A binder at this site faces a mixed chemical problem. The surface is built from helices on which acidic and basic side chains lie close together, with hydrophobic patches between them, so an antibody must cover the greasy parts while finding partners for the charges it buries. The target is a lysozyme inhibitor LprI family protein from Verrucomicrobiaceae, possibly a single domain of it.

Target sequence: MSIRPLFFSTLLLAGTIAPSSAQTQQEMNAEAVAAFTKADKELNEVYAKVLDVLDDEAKEKLKRSQRAWVLFRDSEADFRADAEARGGSMWPLVHEGIRASLTQERVKALKQYLIEDKEK

Starting antibody Fv: VH: QVQLQESGPELVKPGASVKISCKASGYTITDYAMSWVKQSNGKSLEWIGIIFALIGFTNYNQKFKGKATLTVDQASSTAYMQLNSLTSEDSAVYYCVRYEIVYYLFDYWGQGTTLTVSS VL: DIVLTQSPSSIYASLGERVTLTCKASQDVGFYINWFQQKPGKSPKTLIYRTDELADGVPSRFSGGGSGQDYSLTISSLEFEDIGIYYCLQPYVHPFTFGGGTRLEIK

This is the structural model for those sequences.
Amino acid sequence: MSIRPLFFSTLLLAGTIAPSSAQTQQEMNAEAVAAFTKADKELNEVYAKVLDVLDDEAKEKLKRSQRAWVLFRDSEADFRADAEARGGSMWPLVHEGIRASLTQERVKALKQYLIEDKEK
Amino acid sequence: QVQLQESGPELVKPGASVKISCKASGYTITDYAMSWVKQSNGKSLEWIGIIFALIGFTNYNQKFKGKATLTVDQASSTAYMQLNSLTSEDSAVYYCVRYEIVYYLFDYWGQGTTLTVSS
Amino acid sequence: DIVLTQSPSSIYASLGERVTLTCKASQDVGFYINWFQQKPGKSPKTLIYRTDELADGVPSRFSGGGSGQDYSLTISSLEFEDIGIYYCLQPYVHPFTFGGGTRLEIK
Repeated sequence: MSIRPLFFSTLLLAGTIAPSSAQTQQEMNAEAVAAFTKADKELNEVYAKVLDVLDDEAKEKLKRSQRAWVLFRDSEADFRADAEARGGSMWPLVHEGIRASLTQERVKALKQYLIEDKEK
Repeated sequence: QVQLQESGPELVKPGASVKISCKASGYTITDYAMSWVKQSNGKSLEWIGIIFALIGFTNYNQKFKGKATLTVDQASSTAYMQLNSLTSEDSAVYYCVRYEIVYYLFDYWGQGTTLTVSS
Repeated sequence: DIVLTQSPSSIYASLGERVTLTCKASQDVGFYINWFQQKPGKSPKTLIYRTDELADGVPSRFSGGGSGQDYSLTISSLEFEDIGIYYCLQPYVHPFTFGGGTRLEIK
């Protein structure tokens, strides 16, 4: 079995100037915004489902908790993005990446309240 | 019922200051942020700033830094906006609006305070 | 600052007509557009948040849509009470910014 070097080597060498190496900062920033937005939509879906299974007192506690958590998430992202990239073109990318990561962890945390418990 | 009740109309002279109030009822005022909005000539809307009273955080539109100061008095359930060094350009209707950060939502608006700055 | 450009500036439409308003953002606003209505002499009333979610008490003839930089508000069947000015708002990136408004009137 032989690999034809011309096709593989030629395509791979042309591919080493791949679109990823040509990707602009603006395109990377837009992708990061989209990733955060997707995570935030999932969070809001899970949050709504958890609210639906809580009594009135617990709903109010979760609403307060969630408002405080969103403020924390956005403030933490501001702090960490400044620590890495204040004033630079990378700041939006870092900021949105941190927000996406924190949001994904919150989704996991809230989903624990939706797990059907057969062992009550 | 959530309600935001603003103070009444103000007629003031150039160079004066004014303090507009926004009394919140139907919720605990520190549980939500309060934002303030300027409407000029019944059309142009500008965001002035926001206050998260629970943690003492404010952020202002750069255009209004030094012009506006936002505070909240929890005991009276009232948000305040002070406008300084008034000119005719400050004549407008000013709204308080509650901000639900979870949804990035302006959910309840005050009735507006008309400010007229006239010599 | 993020610029929100609304079009058209005015709509003249008949009762029962389907009406669509647009709002174009100068950059991606993360799906967090609010729409609000201001009737003559009244304070604003929020209709839509997060692009397509109806605020409490808003009639189902209102709907929102869009993504990225391009957003719309639709009234499926125009009623007389719908006269007023409609604004889009991005309350996501500081400073929060507003569209210039679309005036809706009955022919």

All structures and outcomes here come from computer prediction, and none has been measured at the bench. Antibody residues are marked HC (heavy chain) or LC (light chain), and unmarked residues belong to the target. Numbering runs sequentially along each chain. Each mutant is built on the running best, initially the starting Fv, and compared with it.

Q: HC L54, in CDR-H2, has no steady target contact, while HC V102, in CDR-H3, packs against Y47, Q66 and R67. What does HC L54E/V102I do?

A: Predicted binding is stronger, and this mutant becomes the running best. HC E54 just grazes R64, and HC I102 keeps the valine's partners. An acid near arginine and a slightly fuller hydrophobic fit could each help, but neither swap is tested alone.

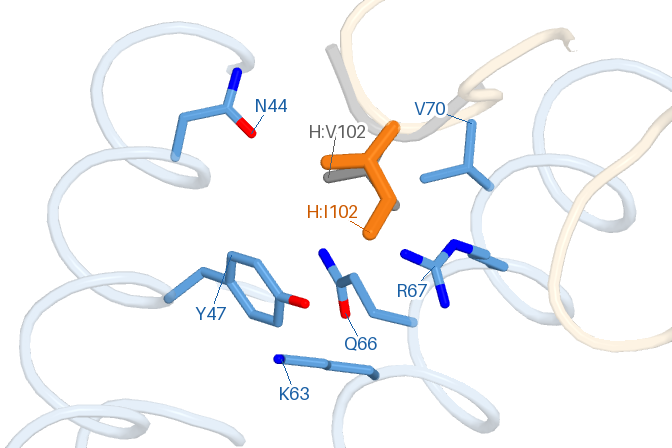
HC V102I beside Y47, Q66 and R67, with the old side chain gray, the new one orange and target residues blue. Here and below, any dashes link polar atoms that lie close in one sampled model; the discussion ignores those that don't recur across predictions.

Q: HC Y32, in CDR-H1, lies against R67 and hydrogen-bonds to it. HC Y104, in CDR-H3, hydrogen-bonds to R73, D74 and R99. How does HC Y32L/Y104T fare?

A: The pair is predicted to be very harmful and is dropped. HC L32 still rests on R67 but has no hydroxyl to bond with, and HC T104 makes no steady contact. Threonine is probably too short to reach the charged cluster, though either swap may contribute.

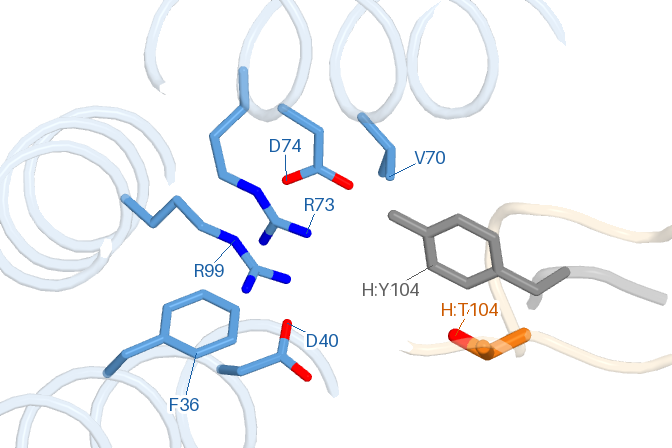
HC Y104T with R73, D74 and R99.

Q: What if the same tyrosine, with its bonds to R73, D74 and R99, is changed alone, as HC Y104V?

A: Predicted binding is much weaker, so the tyrosine stays. The mutant cannot be placed on the target with confidence, which leaves no contacts to read. This single swap shows that the position matters, presumably because it needs reach and a polar group, and valine has neither.

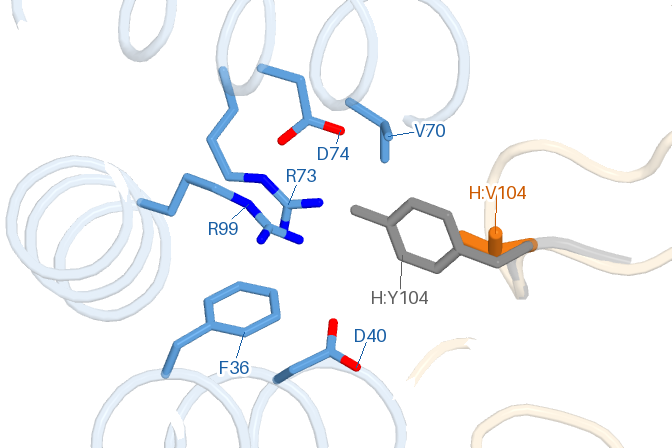
HC Y104V with R73, D74 and R99.

Q: HC Y104W/LC D28P replaces that hydrogen-bonding tyrosine and a CDR-L1 aspartate that rests on V33. What follows?

A: Together the swaps are predicted to be harmless but bring no gain, and neither is kept. HC W104 gives up the tyrosine's bonds, instead packing against F36 and hydrogen-bonding to D40. LC P28 touches A30 and V33. A large ring with a hydrogen-bond donor can apparently find other partners here, although the proline could be masking a cost.

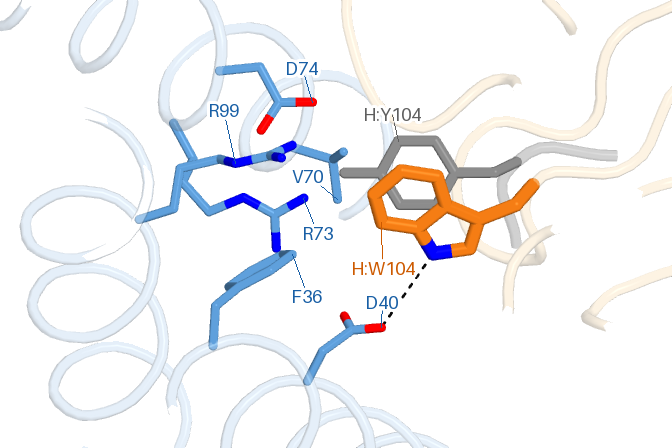
HC Y104W with F36, D40, R73, D74 and R99.

Q: LC Y92, in CDR-L3, lies against V33, F36, E96 and R99 and hydrogen-bonds to E96, while HC Y104 still bonds to R73, D74 and R99. What about HC Y104K/LC Y92L?

A: This mutant is set aside, with far weaker predicted binding. HC K104 puts a positive charge near R73, and LC L92 only brushes R99. Repulsion and the loss of both polar rings are likely causes, in unknown proportion.

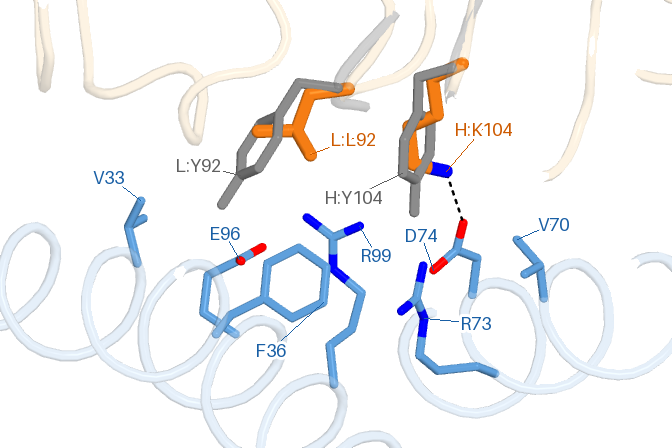
HC Y104K/LC Y92L with V33, F36, R73, D74, E96 and R99.

Q: HC F52, in CDR-H2, sits against R67 and L71. What is the effect of adding a hydroxyl with HC F52Y?

A: The swap is predicted to be helpful and joins the running best. HC Y52 keeps L71 but leaves R67, which HC I101 now touches. The hydroxyl makes no visible bond to the target, so the contacts do not explain the gain.

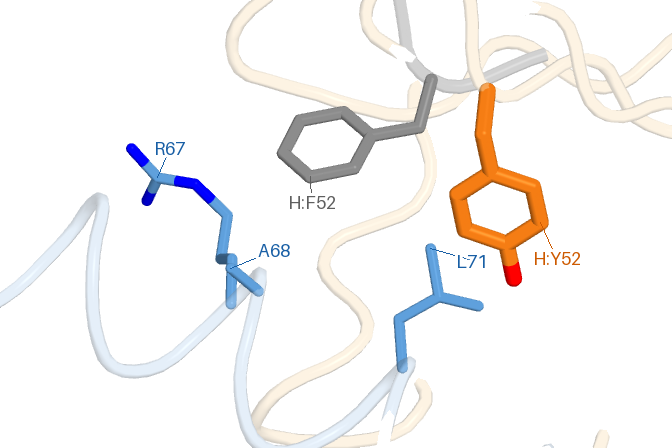
HC F52Y with R67, A68 and L71.

Q: HC I102 nestles against Y47, Q66 and R67. How does HC I102M compare?

A: Predicted binding weakens, and isoleucine is retained. HC M102 touches Y47 and Q66 but not R67. Nearby, HC Y32 also lets go of R67, and HC D31 loses its salt bridge to R64. Valine and isoleucine both reach R67, so a compact, branched side chain may fit better than flexible methionine.

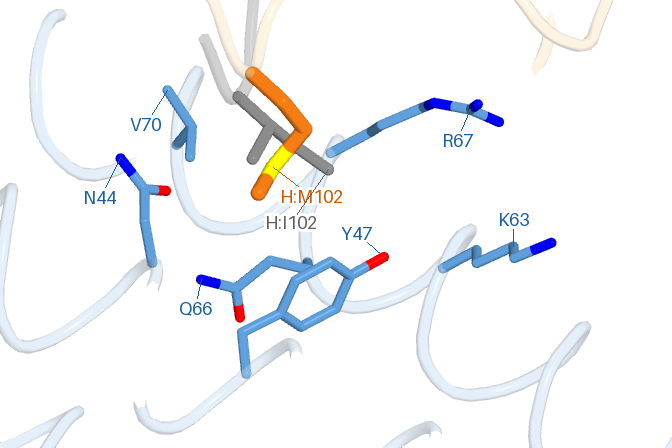
HC I102M with Y47, Q66 and R67.

Q: HC D31, in CDR-H1, forms a salt bridge with R64 and a backbone hydrogen bond to R67. LC Y32, in CDR-L1, packs against F36 and hydrogen-bonds to D40. What comes of HC D31E/LC Y32E?

A: The combination is predicted to be harmful and goes no further. The old contacts disappear, with HC E31 now near E60 and LC E32 near D40. Each glutamate faces another acid, so repulsion probably adds to the cost of the lost bonds.

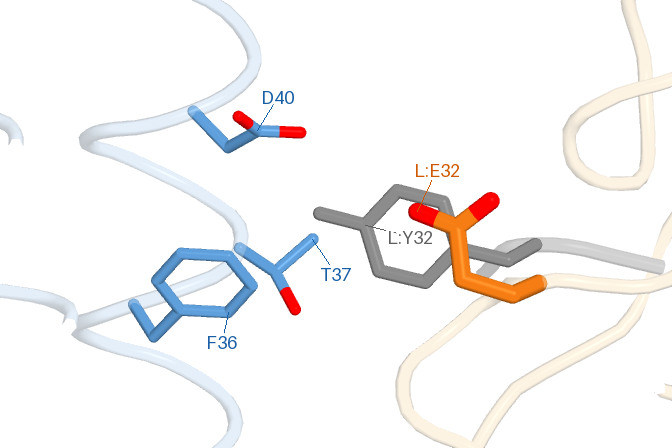
LC Y32E with F36, T37 and D40.

Q: HC I55, in CDR-H2, leans on L71, and LC Y32 again meets F36 and D40. What does HC I55W/LC Y32H do?

A: Predicted binding is about the same, and the running best stands. HC W55 covers A68 as well as L71. LC H32 loses F36 but keeps the bond to D40, while HC Y104 trades its bonds to D74 and R99 for one to D40. Set beside the glutamate mutant, this suggests that LC 32 suits a side chain able to donate a hydrogen bond.

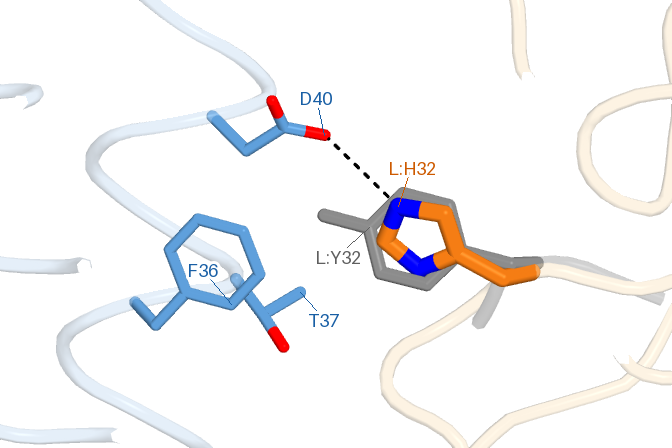
LC Y32H with F36, T37 and D40.

Q: HC D31 pairs with R64 and bonds to R67, and LC F31, in CDR-L1, lies along K41. What happens with HC D31S/LC F31L?

A: Weaker binding is predicted, so both original residues remain. HC S31 hardly reaches R67, and LC L31 has no steady contact. Serine cannot form a salt bridge, and leucine offers less surface to the lysine's hydrocarbon stem. Either loss could account for the result.

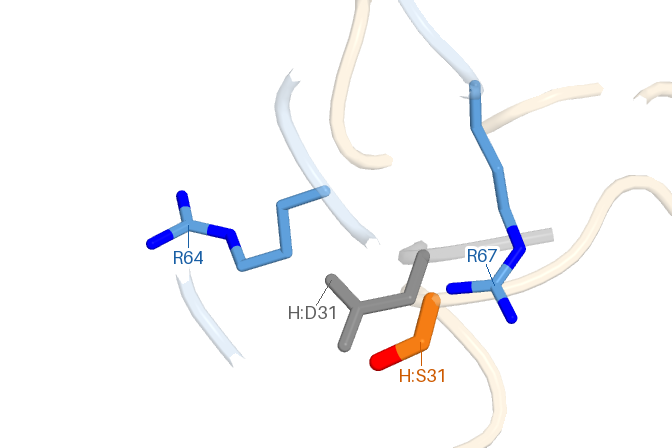
HC D31S with R64 and R67.

Q: HC Y103, in CDR-H3, rests on N44. What does HC Y103T change?

A: It is predicted to be harmless, with no advantage, and is not adopted. HC T103 has no steady contact, so the packing on N44 seems dispensable. HC D31 shifts its salt bridge from R64 to R67 and HC Y32 leaves R67, which suggests that these CDR-H1 contacts have some freedom.

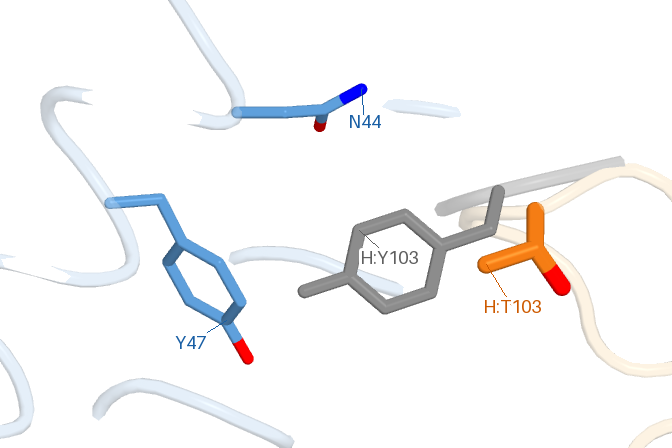
HC Y103T with N44 and Y47.

Q: HC I101, in CDR-H3, packs against R67, V70 and L71. LC Y92 now touches F36 and hydrogen-bonds to E96 and R99. How does HC I101V/LC Y92H fare?

A: Predicted binding strengthens, and both swaps enter the running best. HC V101 keeps the same partners. LC H92 preserves the tyrosine's contacts and adds a backbone hydrogen bond to R99, and HC E54 settles against R64 as HC D31 loses its salt bridge there. The smaller side chains may let the loops seat more closely, though this mutant cannot divide the credit.

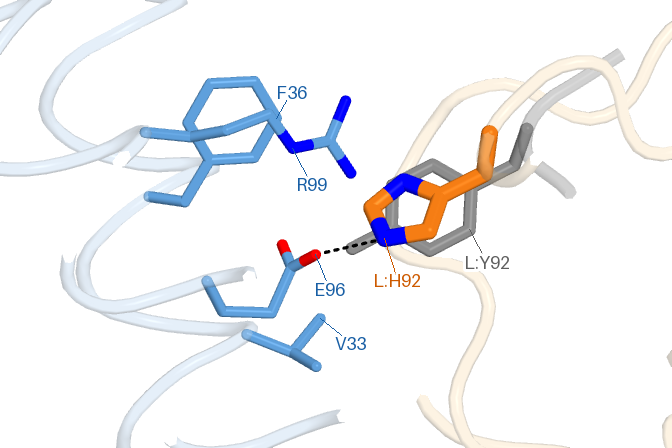
LC Y92H with F36, E96 and R99.

Q: HC L105, in CDR-H3, has no steady target contact, and LC V93, in CDR-L3, packs against W91. What about HC L105V/LC V93I?

A: These conservative swaps are predicted to be very harmful, and both are discarded. Neither new residue holds a steady contact, so the packing on W91 is gone, and CDR-H2 loses contacts with R64, R67 and A68. Isoleucine may fit poorly beside W91, or HC L105 may support its loop from within. The contacts cannot settle which.

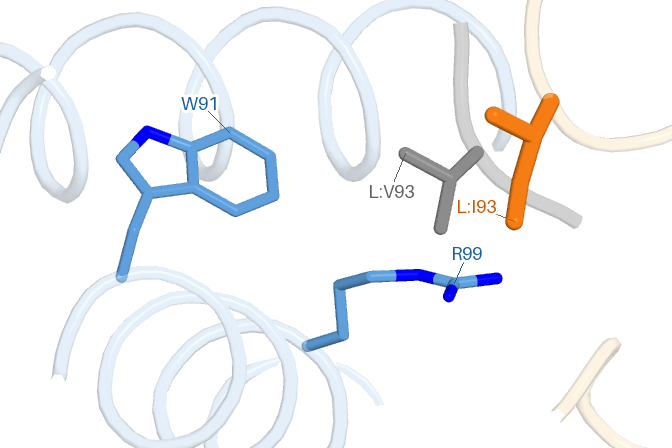
LC V93I with W91 and R99.

Q: HC V101 lies against R67, V70 and L71. What does HC V101I do, restoring isoleucine while LC H92 stays?

A: The reversal is predicted to be harmful, so valine remains. HC I101 touches the same residues, but LC H92 loses its backbone bond to R99, LC V93 leaves W91, and LC H94 loses a hydrogen bond to D78. This isolates a benefit of valine in this background. The extra methyl group may shift the antibody enough to loosen CDR-L3.

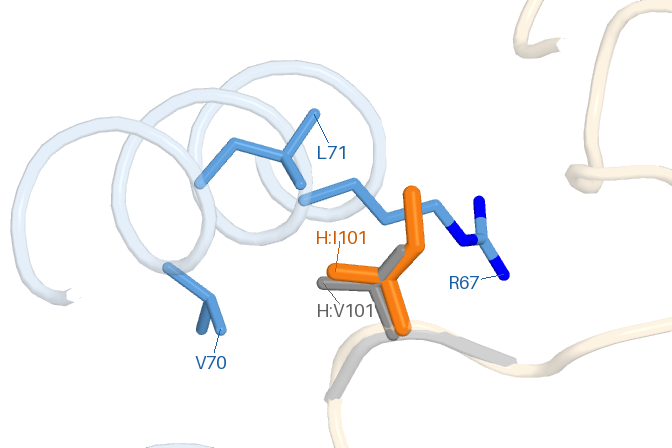
HC V101I with R67, V70 and L71.

The best design overall carries HC F52Y/L54E/I101V/V102I and LC Y92H. Its interface is modelled with confidence, and its predicted binding is much stronger than that of the starting Fv.

Final design: VH: QVQLQESGPELVKPGASVKISCKASGYTITDYAMSWVKQSNGKSLEWIGIIYAEIGFTNYNQKFKGKATLTVDQASSTAYMQLNSLTSEDSAVYYCVRYEVIYYLFDYWGQGTTLTVSS VL: DIVLTQSPSSIYASLGERVTLTCKASQDVGFYINWFQQKPGKSPKTLIYRTDELADGVPSRFSGGGSGQDYSLTISSLEFEDIGIYYCLQPHVHPFTFGGGTRLEIK

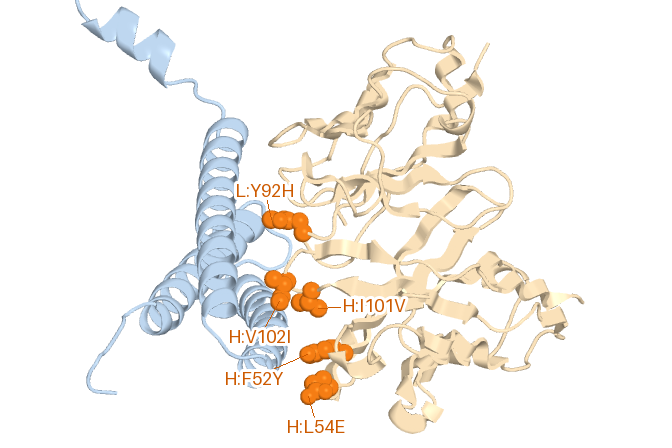
The whole final complex, with the target pale blue, the binder pale orange and side chains that differ from the start as orange spheres.

The predictions favor a large aromatic hydrogen-bond donor at HC 104, where tyrosine serves R73, D74 and R99 and tryptophan appears tolerated. Around R67 they favor compact, branched side chains, with valine at HC 101 against V70 and L71 and isoleucine at HC 102 against Y47 and Q66. Tyrosine is preferred to phenylalanine at HC 52, over L71. The best model also pairs HC E54 with R64 and HC E100 with R67, and places polar rings at LC 32 for D40 and at LC 92 for F36, E96 and R99. HC 103, and probably HC 55, leave more room for variation.

The predictions disfavor short side chains at HC 104, methionine at HC 102 and isoleucine at HC 101 alongside LC H92. On evidence from paired swaps, they also argue against lysine near R73, glutamate facing D40, and disturbing HC D31, LC F31, HC L105 or LC V93.